Side-chain replacements in a minibinder for a Leptospira DUF4325 protein

The starting design is an 88-residue helical minibinder that lays its second and third helices against a DUF4325 domain-containing protein from Leptospira. All structures and binding effects described here are computed, and none has been measured.

Target sequence, possibly one domain of the protein: MNETVRLSFSGTDLSSRTYGQEQRLILEKLLQNGDKVTIDLRNIESISHSFADELFAVLYSKVGEKTFSEKINFIVKSEDLVQVISDSIRYRCNLQSV

Starting binder sequence: MSEREKKLEELEKLAEELAEEFKKAVKEDPEYKGDNAKFGIYGLNYLLEALKERDAKLAARYMRFARMFIKDKFKEKVEEFEKIVKEV

Predicted structure:
Amino acid sequence: MNETVRLSFSGTDLSSRTYGQEQRLILEKLLQNGDKVTIDLRNIESISHSFADELFAVLYSKVGEKTFSEKINFIVKSEDLVQVISDSIRYRCNLQSV
Amino acid sequence: MSEREKKLEELEKLAEELAEEFKKAVKEDPEYKGDNAKFGIYGLNYLLEALKERDAKLAARYMRFARMFIKDKFKEKVEEFEKIVKEV
């Protein structure tokens, strides 16, 4: 069994789309290697929709539900963060409707 | 009532039952104390909203999102929902 890799982030406020994209590429490589990943948001106070979209919503669209559910786990204390991440994925689900 | 409307009503009943049972599990069951369960609640609420709008394709997408955070305990209801929604 491969190790579970913990992905942590710089700062307390995640707002950079570029940083989100960079972290998504790291996460994609970990998933390609067969690793499970824990997304550690315990020290994060805020997350923008653009960061959440680039890191999580784009990833979900690319790897699909099965890989996401089997390999990714979240550590998160704030309901606000849960809402922003969920809304970002919801938005992309809505765009694929029709 | 049309066949499509009957199936949408079945889906809504299943989704309401699933959402209620999952929310209870998140509150009461130690196995559901993980932070991932919080995302499941949002996903099921989005699913119910889509069904109220009678959008079966969007509901199916929200079920795929929600099921990521719903453990095998609810697998039977999820599978029943997914079977019916394909027929709509």
């Amino acid at each position: 069994m491969n190790e579970t890799v913990r992905l942590s982030f710089s700062g307390t406020d995640l707002s950079s789309r570029t940083y989100g994209q960079e972290q998504r590429l790291i996460l994609e490589k970990l998933l390609q290697n067969g690793d499970k990943v824990t997304i550690d948001l315990r020290n994060i106070e805020s997350i923008s929709h653009s960061f959440a979209d680039e890191l999580f919503a784009v990833l979900y669209s690319k790897v699909g539900e099965k890989t996401f559910s089997e390999k990714i786990n979240f550590i998160v204390k704030s309901e606000d963060l849960v809402q922003v991440i969920s809304d970002s994925i919801r938005y992309r689900c809505n765009l694929q409707s029709v | 009532m049309s066949e499509r409307e009957k199936k949408l009503e079945e889906l809504e009943k299943l989704a309401e039952e699933l959402a209620e049972e999952f929310k209870k599990a998140v509150k009461e069951d130690p196995e559901y104390k993980g932070d991932n369960a919080k995302f499941g609640i949002y996903g099921l609420n989005y699913l119910l909203e889509a069904l109220k709008e009678r959008d079966a394709k969007l509901a199916a997408r929200y079920m795929r999102f929600a099921r990521m955070f719903i453990k095998d305990k609810f697998k039977e209801k999820v599978e029943e929902f997914e079977k019916i929604v394909k027929e709509v």

On the binder's second helix, D35 and N36 hydrogen bond to the target's backbone at V76 and F74. F39 sits against a hydrophobic patch, while Y42 and Y46 follow the target helix running from V82 to R90. The binder's third helix meets the same helix through Y62 and F65, and reaches the region around target E65 through R67 and M68. Each variant is built on and compared with the baseline, the best design so far, and its replacements carry forward only if it becomes the new baseline.

The first replacement is Y to A at position 42, where the tyrosine lies against target V82, Q83 and S86. This variant ranks higher and becomes the baseline. Alanine only grazes V82 and S86, and binder N36 loses its hydrogen bond to target N73. Reduced contact does not explain a gain, though removing the ring may let the helices settle differently.

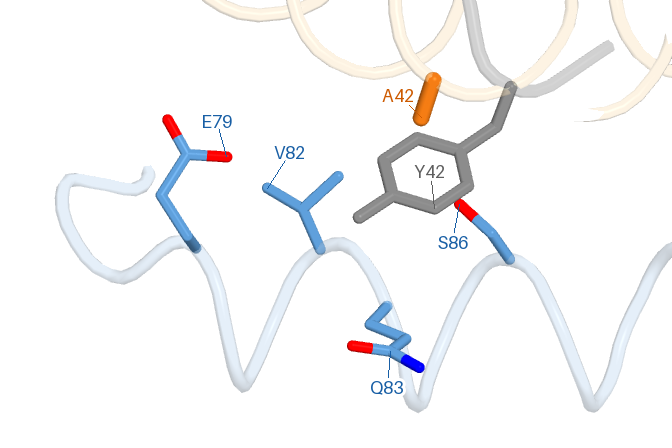
Y to A at position 42 beside target V82, Q83 and S86, with the old side chain gray, the new one orange and target residues blue. The close-ups each come from a single predicted structure, whose polar contacts are dashed; the text goes by what most predictions agree on, which may be fewer bonds.

Next comes N to D at position 36. The asparagine hydrogen bonds to the backbone of target I72 and F74 and rests against N73. The replacement is predicted to be severely damaging, and the binder can no longer be placed reliably. Aspartate has nearly the same shape but lacks the amide hydrogens, so it probably brings a negative charge to a strand edge that needs a hydrogen bond donor.

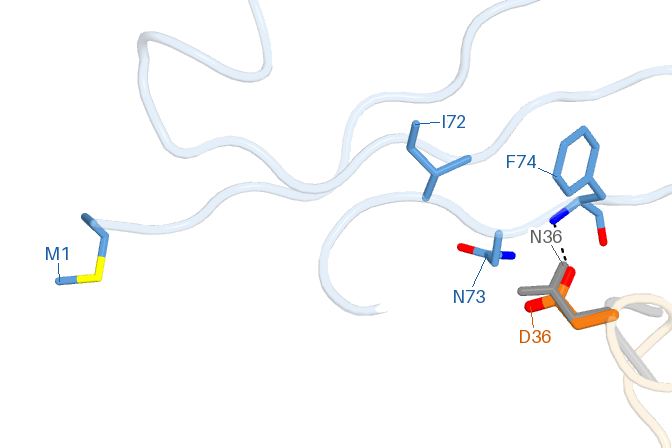
N to D at position 36, with target I72, N73 and F74.

Another variant combines N to D at position 36, on that same strand edge, with Y to I at position 62, where the third-helix tyrosine leans on target R90. It ranks far lower, again with an uncertain placement. The aspartate does this much by itself, so little can be learned here about the isoleucine.

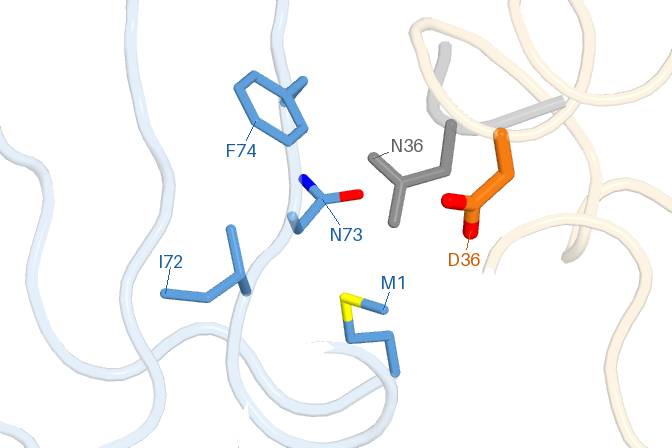
N to D at position 36 near target I72, N73 and F74, with the variant laid onto the earlier design's pose.

The replacement K to L at position 33 falls in the loop before the second helix, where the lysine makes no lasting contact with the target. The modelled interaction gets much stronger, and L33 joins A42 in the baseline. Leucine makes no lasting contact either, so the interface offers no explanation. One possibility is that it steadies the loop leading into D35 and N36.

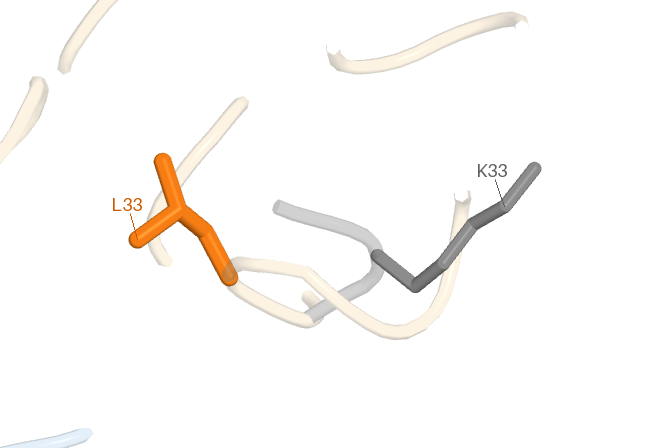
K to L at position 33, with the old binder laid onto the new pose and no target residue close enough to draw.

Just beyond the loop is D to Y at position 35. The aspartate fits against target I75 and V76 and hydrogen bonds to the V76 backbone. Tyrosine is expected to hurt badly, leaving no dependable model of the complex. A short carboxylate can accept a hydrogen bond from a backbone NH at close range, and a bulky ring probably cannot reproduce that geometry.

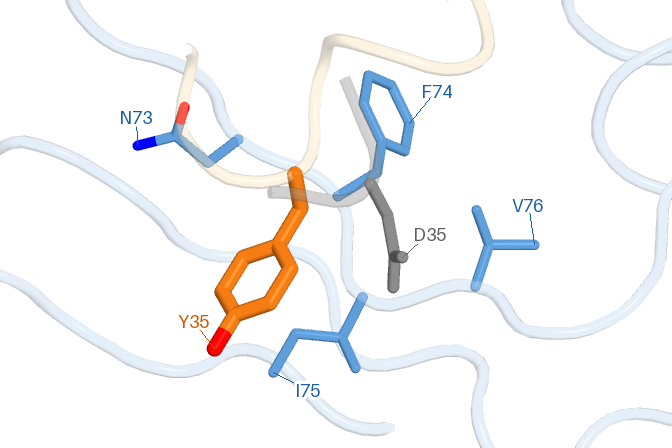
D to Y at position 35, with target N73, F74, I75 and V76.

Two third-helix arginines now change together, R to F at position 61 and R to N at position 67. R61 touches target N94, and R67 forms a salt bridge with target E65. The pair is predicted to destabilize the complex greatly. F61 moves against target R90 and C93, while N67 loses hold of the target, although binder R64 takes up a salt bridge with E65. Binder F39 and Y46 also lose some contacts. The binder may have shifted, but the cost cannot be assigned to either replacement.

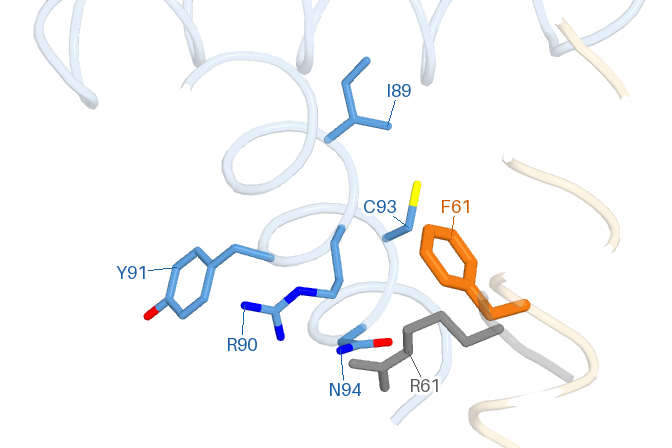
R to F at position 61, with target I89, R90, C93 and N94.

A further pair on this helix is K to Y at position 57 and M to N at position 68. K57 makes no regular target contact, whereas M68 nestles among target Y60, E65, F68 and S69. The variant ranks much lower. Y57 stays clear of the target, and N68 gains a backbone hydrogen bond with S69 but leaves both aromatic residues. Binder F65 shifts from target R90 and C93 toward Y60, and F39 loses V76. A short polar group is plausibly a poor filler for methionine's hydrophobic site, though it is not tested alone.

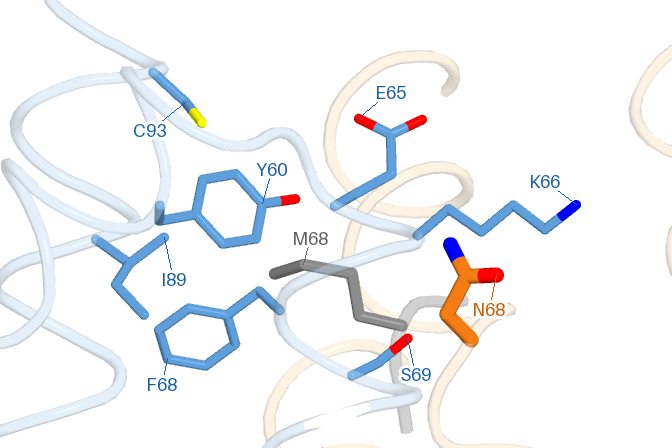
M to N at position 68, with target Y60, E65, F68 and S69.

The following variant carries E to D at position 5, a first-helix site away from the interface, and Y to I at position 62, where the ring rests on target R90. Together they are predicted to be tolerated, with no clear gain, so the baseline stays. D5 remains out of contact, and I62 only brushes target R90 and N94. The aromatic ring at position 62 appears dispensable.

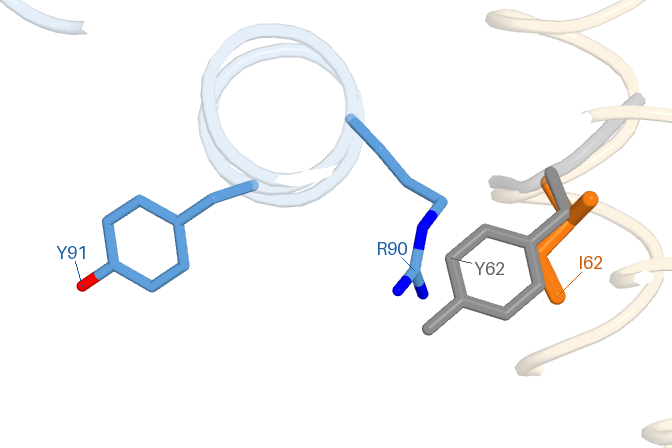
Y to I at position 62, with target R90 and Y91.

Next, F to T at position 39 accompanies F to W at position 65. F39 lies among target F74, V76, V82 and I85, and F65 covers target S86, I89, R90 and C93. The modelled interaction gets far weaker, and the binder's position becomes doubtful. Threonine may leave the first patch underfilled and tryptophan may crowd the second, and either could account for the result.

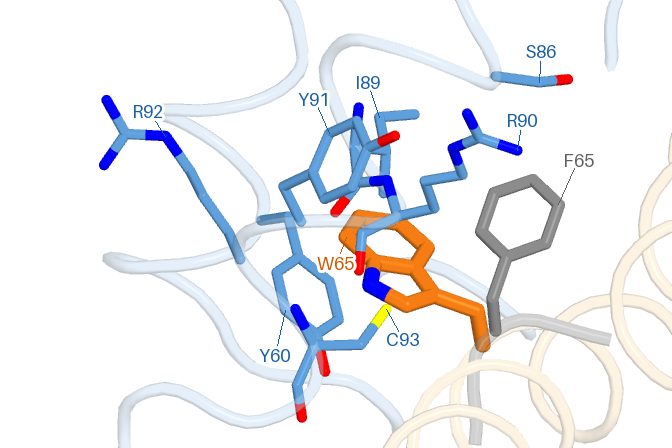
F to W at position 65 near target S86, I89, R90 and C93, with the variant laid onto the earlier design's pose.

Another variant joins D to N at position 35 with R to L at position 64. D35 holds the backbone of target V76, while R64 lightly meets target Y60, E65 and C93. This combination is predicted to be highly damaging and yields no trustworthy arrangement. Asparagine might be a poorer acceptor for the backbone than aspartate, but leucine also removes a positive charge near E65, so the cause remains open.

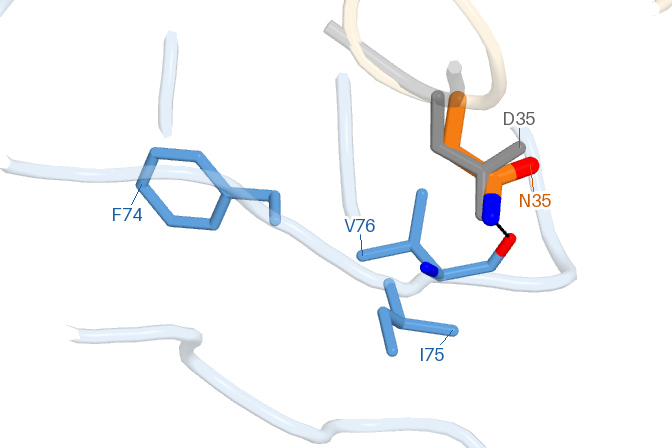
D to N at position 35, with target F74, I75 and V76.

With Y to L at position 46, attention returns to the second helix. The tyrosine lies along target Q83, S86 and R90 and hydrogen bonds to Q83 and D87. The replacement is expected to hurt. Leucine keeps only a glancing contact with R90, probably because it has neither the reach nor the hydroxyl for this polar face.

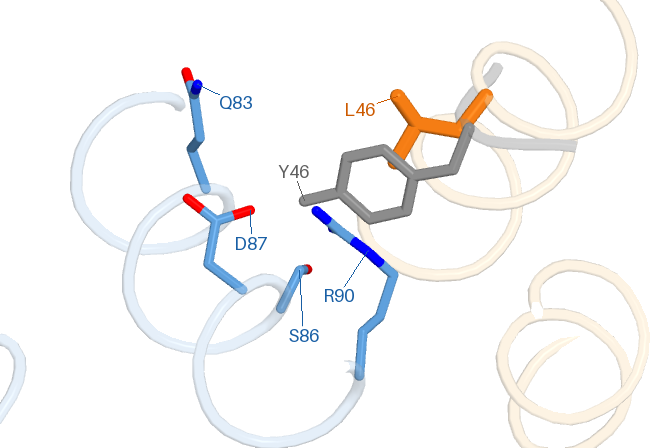
Y to L at position 46, with target Q83, S86, D87 and R90.

Back in the loop, G to D at position 34 replaces a glycine that has no persistent target contact. The variant ranks lower. Aspartate skims target N73, and binder Y46 loses its contact with target S86. These small differences say little about the cause, but glycine may permit a backbone turn that aspartate strains.

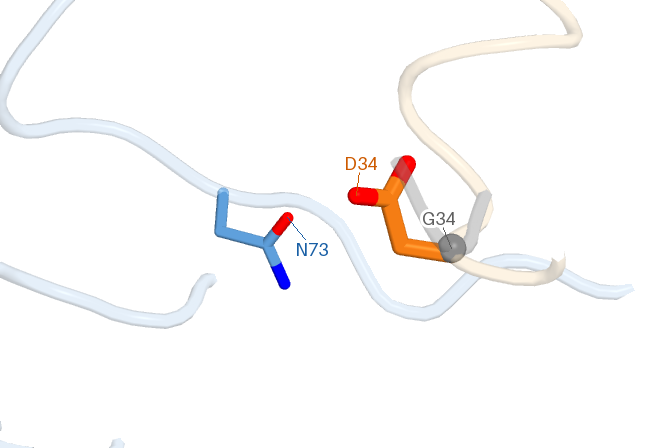
G to D at position 34, with target N73.

The replacement R to W at position 61 changes only the arginine that touches target N94. It is predicted to destabilize the complex substantially. Tryptophan settles against target I89 and R90, binder L58 reaches R90, and binder Y62 hydrogen bonds to target D87. At the other end, however, binder D35, N36 and K38 lose contacts with target V76, I72 and V82, respectively. The ring seems to gain local contact by pulling the binder out of register, a reading that also fits the variant containing F61.

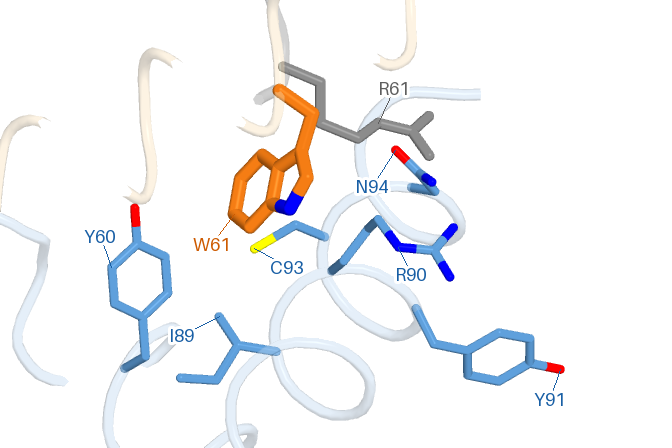
R to W at position 61, with target I89, R90, C93 and N94.

Nearby is R to M at position 64, whose arginine sits loosely by target Y60, E65 and C93. The modelled interaction gets weaker. Methionine still grazes Y60 and E65, and binder R61 gains a hydrogen bond to the target Q96 backbone, but binder F65 loses C93. A positive charge near the acidic E65 may be useful even without close contact.

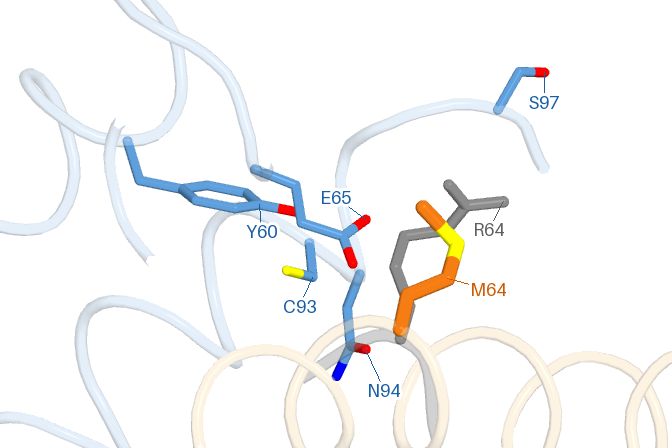
R to M at position 64, with target Y60, E65 and C93.

One residue along, F to L at position 65 alters the ring that spans target S86, I89, R90 and C93. Leucine is predicted to be damaging. It retains only I89, and binder R61 loses target N94, although binder F69 now meets target F68. Being hydrophobic is apparently not enough here, and the breadth of phenylalanine probably matters.

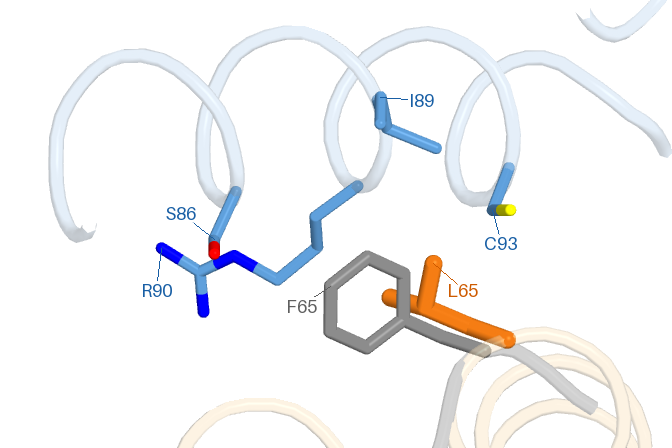
F to L at position 65, with target S86, I89, R90 and C93.

The next variant combines A to Y at position 42 with Y to D at position 62. The alanine is in faint contact with target V82 and S86, and the tyrosine lies against target R90. This pair is predicted to be advantageous, and both replacements enter the baseline alongside L33. The restored Y42 covers V82, Q83 and S86 and hydrogen bonds to target D87, while D62 forms a salt bridge with R90. In exchange, binder Y46 loses its links to Q83, S86 and D87, and binder R61 reaches target C93 but comes close to the like-charged R90. The salt bridge is an appealing explanation, though neither replacement is isolated. Since removing Y42 ranks higher in the starting design, its value may depend on its surroundings.

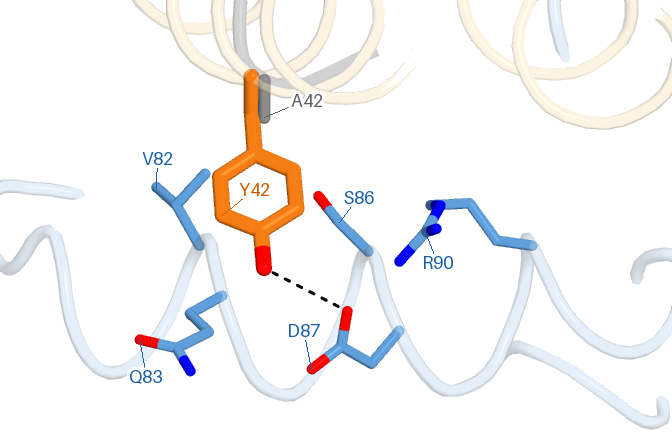
A to Y at position 42, with target V82, Q83, S86 and D87.

Then Y to F at position 42 removes the hydroxyl that bonds to target D87 from the ring lying on V82, Q83 and S86. The variant ranks about level, and the baseline keeps tyrosine. Phenylalanine contacts target E79, V82 and Q83, and binder K38 loses a hydrogen bond to the V76 backbone. Binder Y46 regains S86 and its hydrogen bond to D87, which may compensate for the missing hydroxyl.

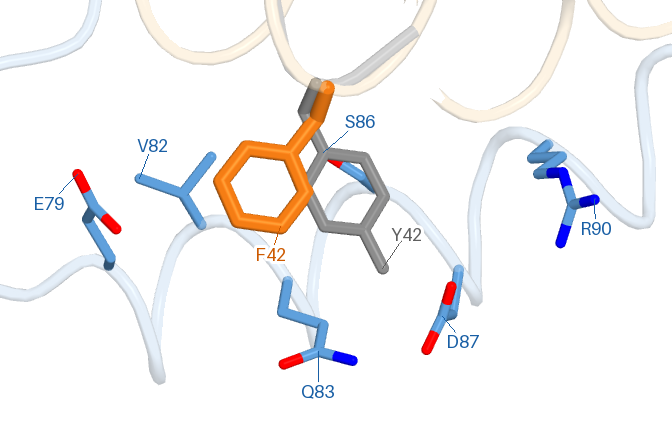
Y to F at position 42, with target E79, V82, Q83, S86 and D87.

At the strand edge, N to T at position 36 replaces the amide that bonds to the backbone of target I72 and F74. Threonine is predicted to be tolerated, without an advantage, and is not carried forward. It keeps the F74 hydrogen bond, and binder F69 gains contact with target F68. A small neutral donor seems sufficient, consistent with the predicted cost of aspartate.

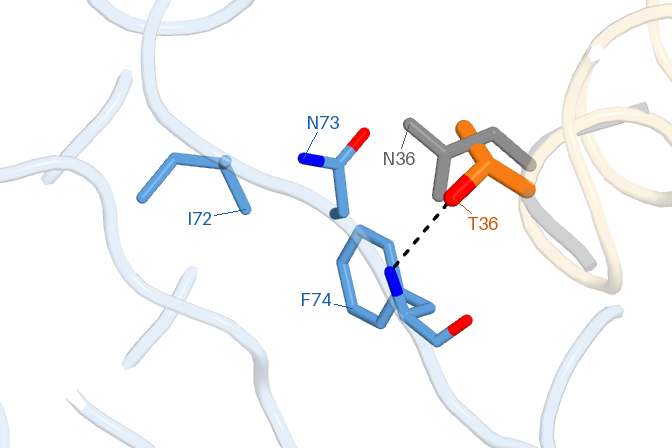
N to T at position 36, with target I72, N73 and F74.

The same backbone-bonding asparagine changes in N to H at position 36. This variant ranks lower. Histidine hydrogen bonds to target N73 and gives up the I72 and F74 backbone, while binder Y42 loses target S86 and D87 and Y46 picks up D87. Histidine can donate a hydrogen bond, but its ring is probably too bulky to sit where asparagine and threonine do.

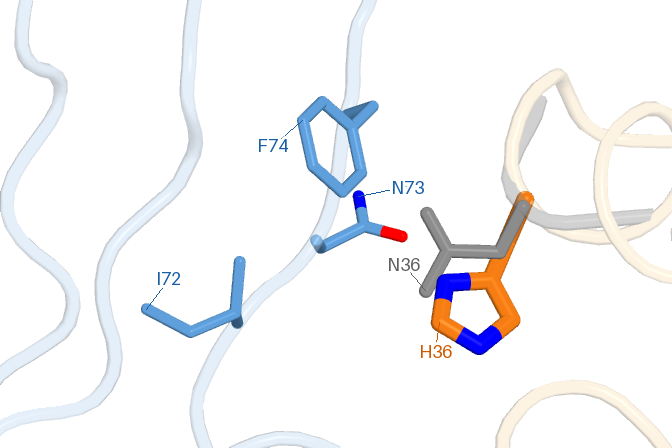
N to H at position 36, with target I72, N73 and F74.

The best design overall differs from the start by K to L at position 33 and Y to D at position 62, with tyrosine back at position 42. It ranks far higher than the starting design, and its interface is modelled with confidence.

Final binder sequence: MSEREKKLEELEKLAEELAEEFKKAVKEDPEYLGDNAKFGIYGLNYLLEALKERDAKLAARDMRFARMFIKDKFKEKVEEFEKIVKEV

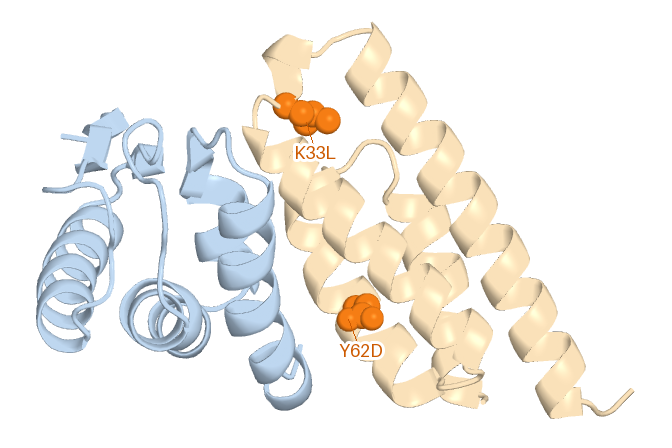
The whole final complex, with the target pale blue, the binder pale orange and the side chains that differ from the start as orange spheres.

For this target, the predictions favor small polar side chains matched to the backbone from I72 to V76: aspartate at binder position 35, and asparagine or threonine at 36. Rings at either position, or a negative charge at 36, are best avoided. In the preceding loop they favor leucine at 33 and glycine at 34, for reasons the contacts leave unexplained.

The modelled hydrophobic contacts rest on binder F39 against target F74, V76, V82 and I85, binder F65 against target I89 and its neighbours, and binder M68 beside target Y60 and F68. Of these, only position 65 is tested alone, and there phenylalanine is preferred to leucine.

Along the polar face around target D87 and R90, the predictions favor tyrosine over leucine at binder position 46 and accept either tyrosine or phenylalanine at 42 when aspartate at 62 pairs with R90. They also favor keeping the binder's arginines at 61 and 64 and, less certainly, at 67, opposite target E65. Large aromatics at 61 are best avoided, since their new contacts come with losses elsewhere in the modelled interface.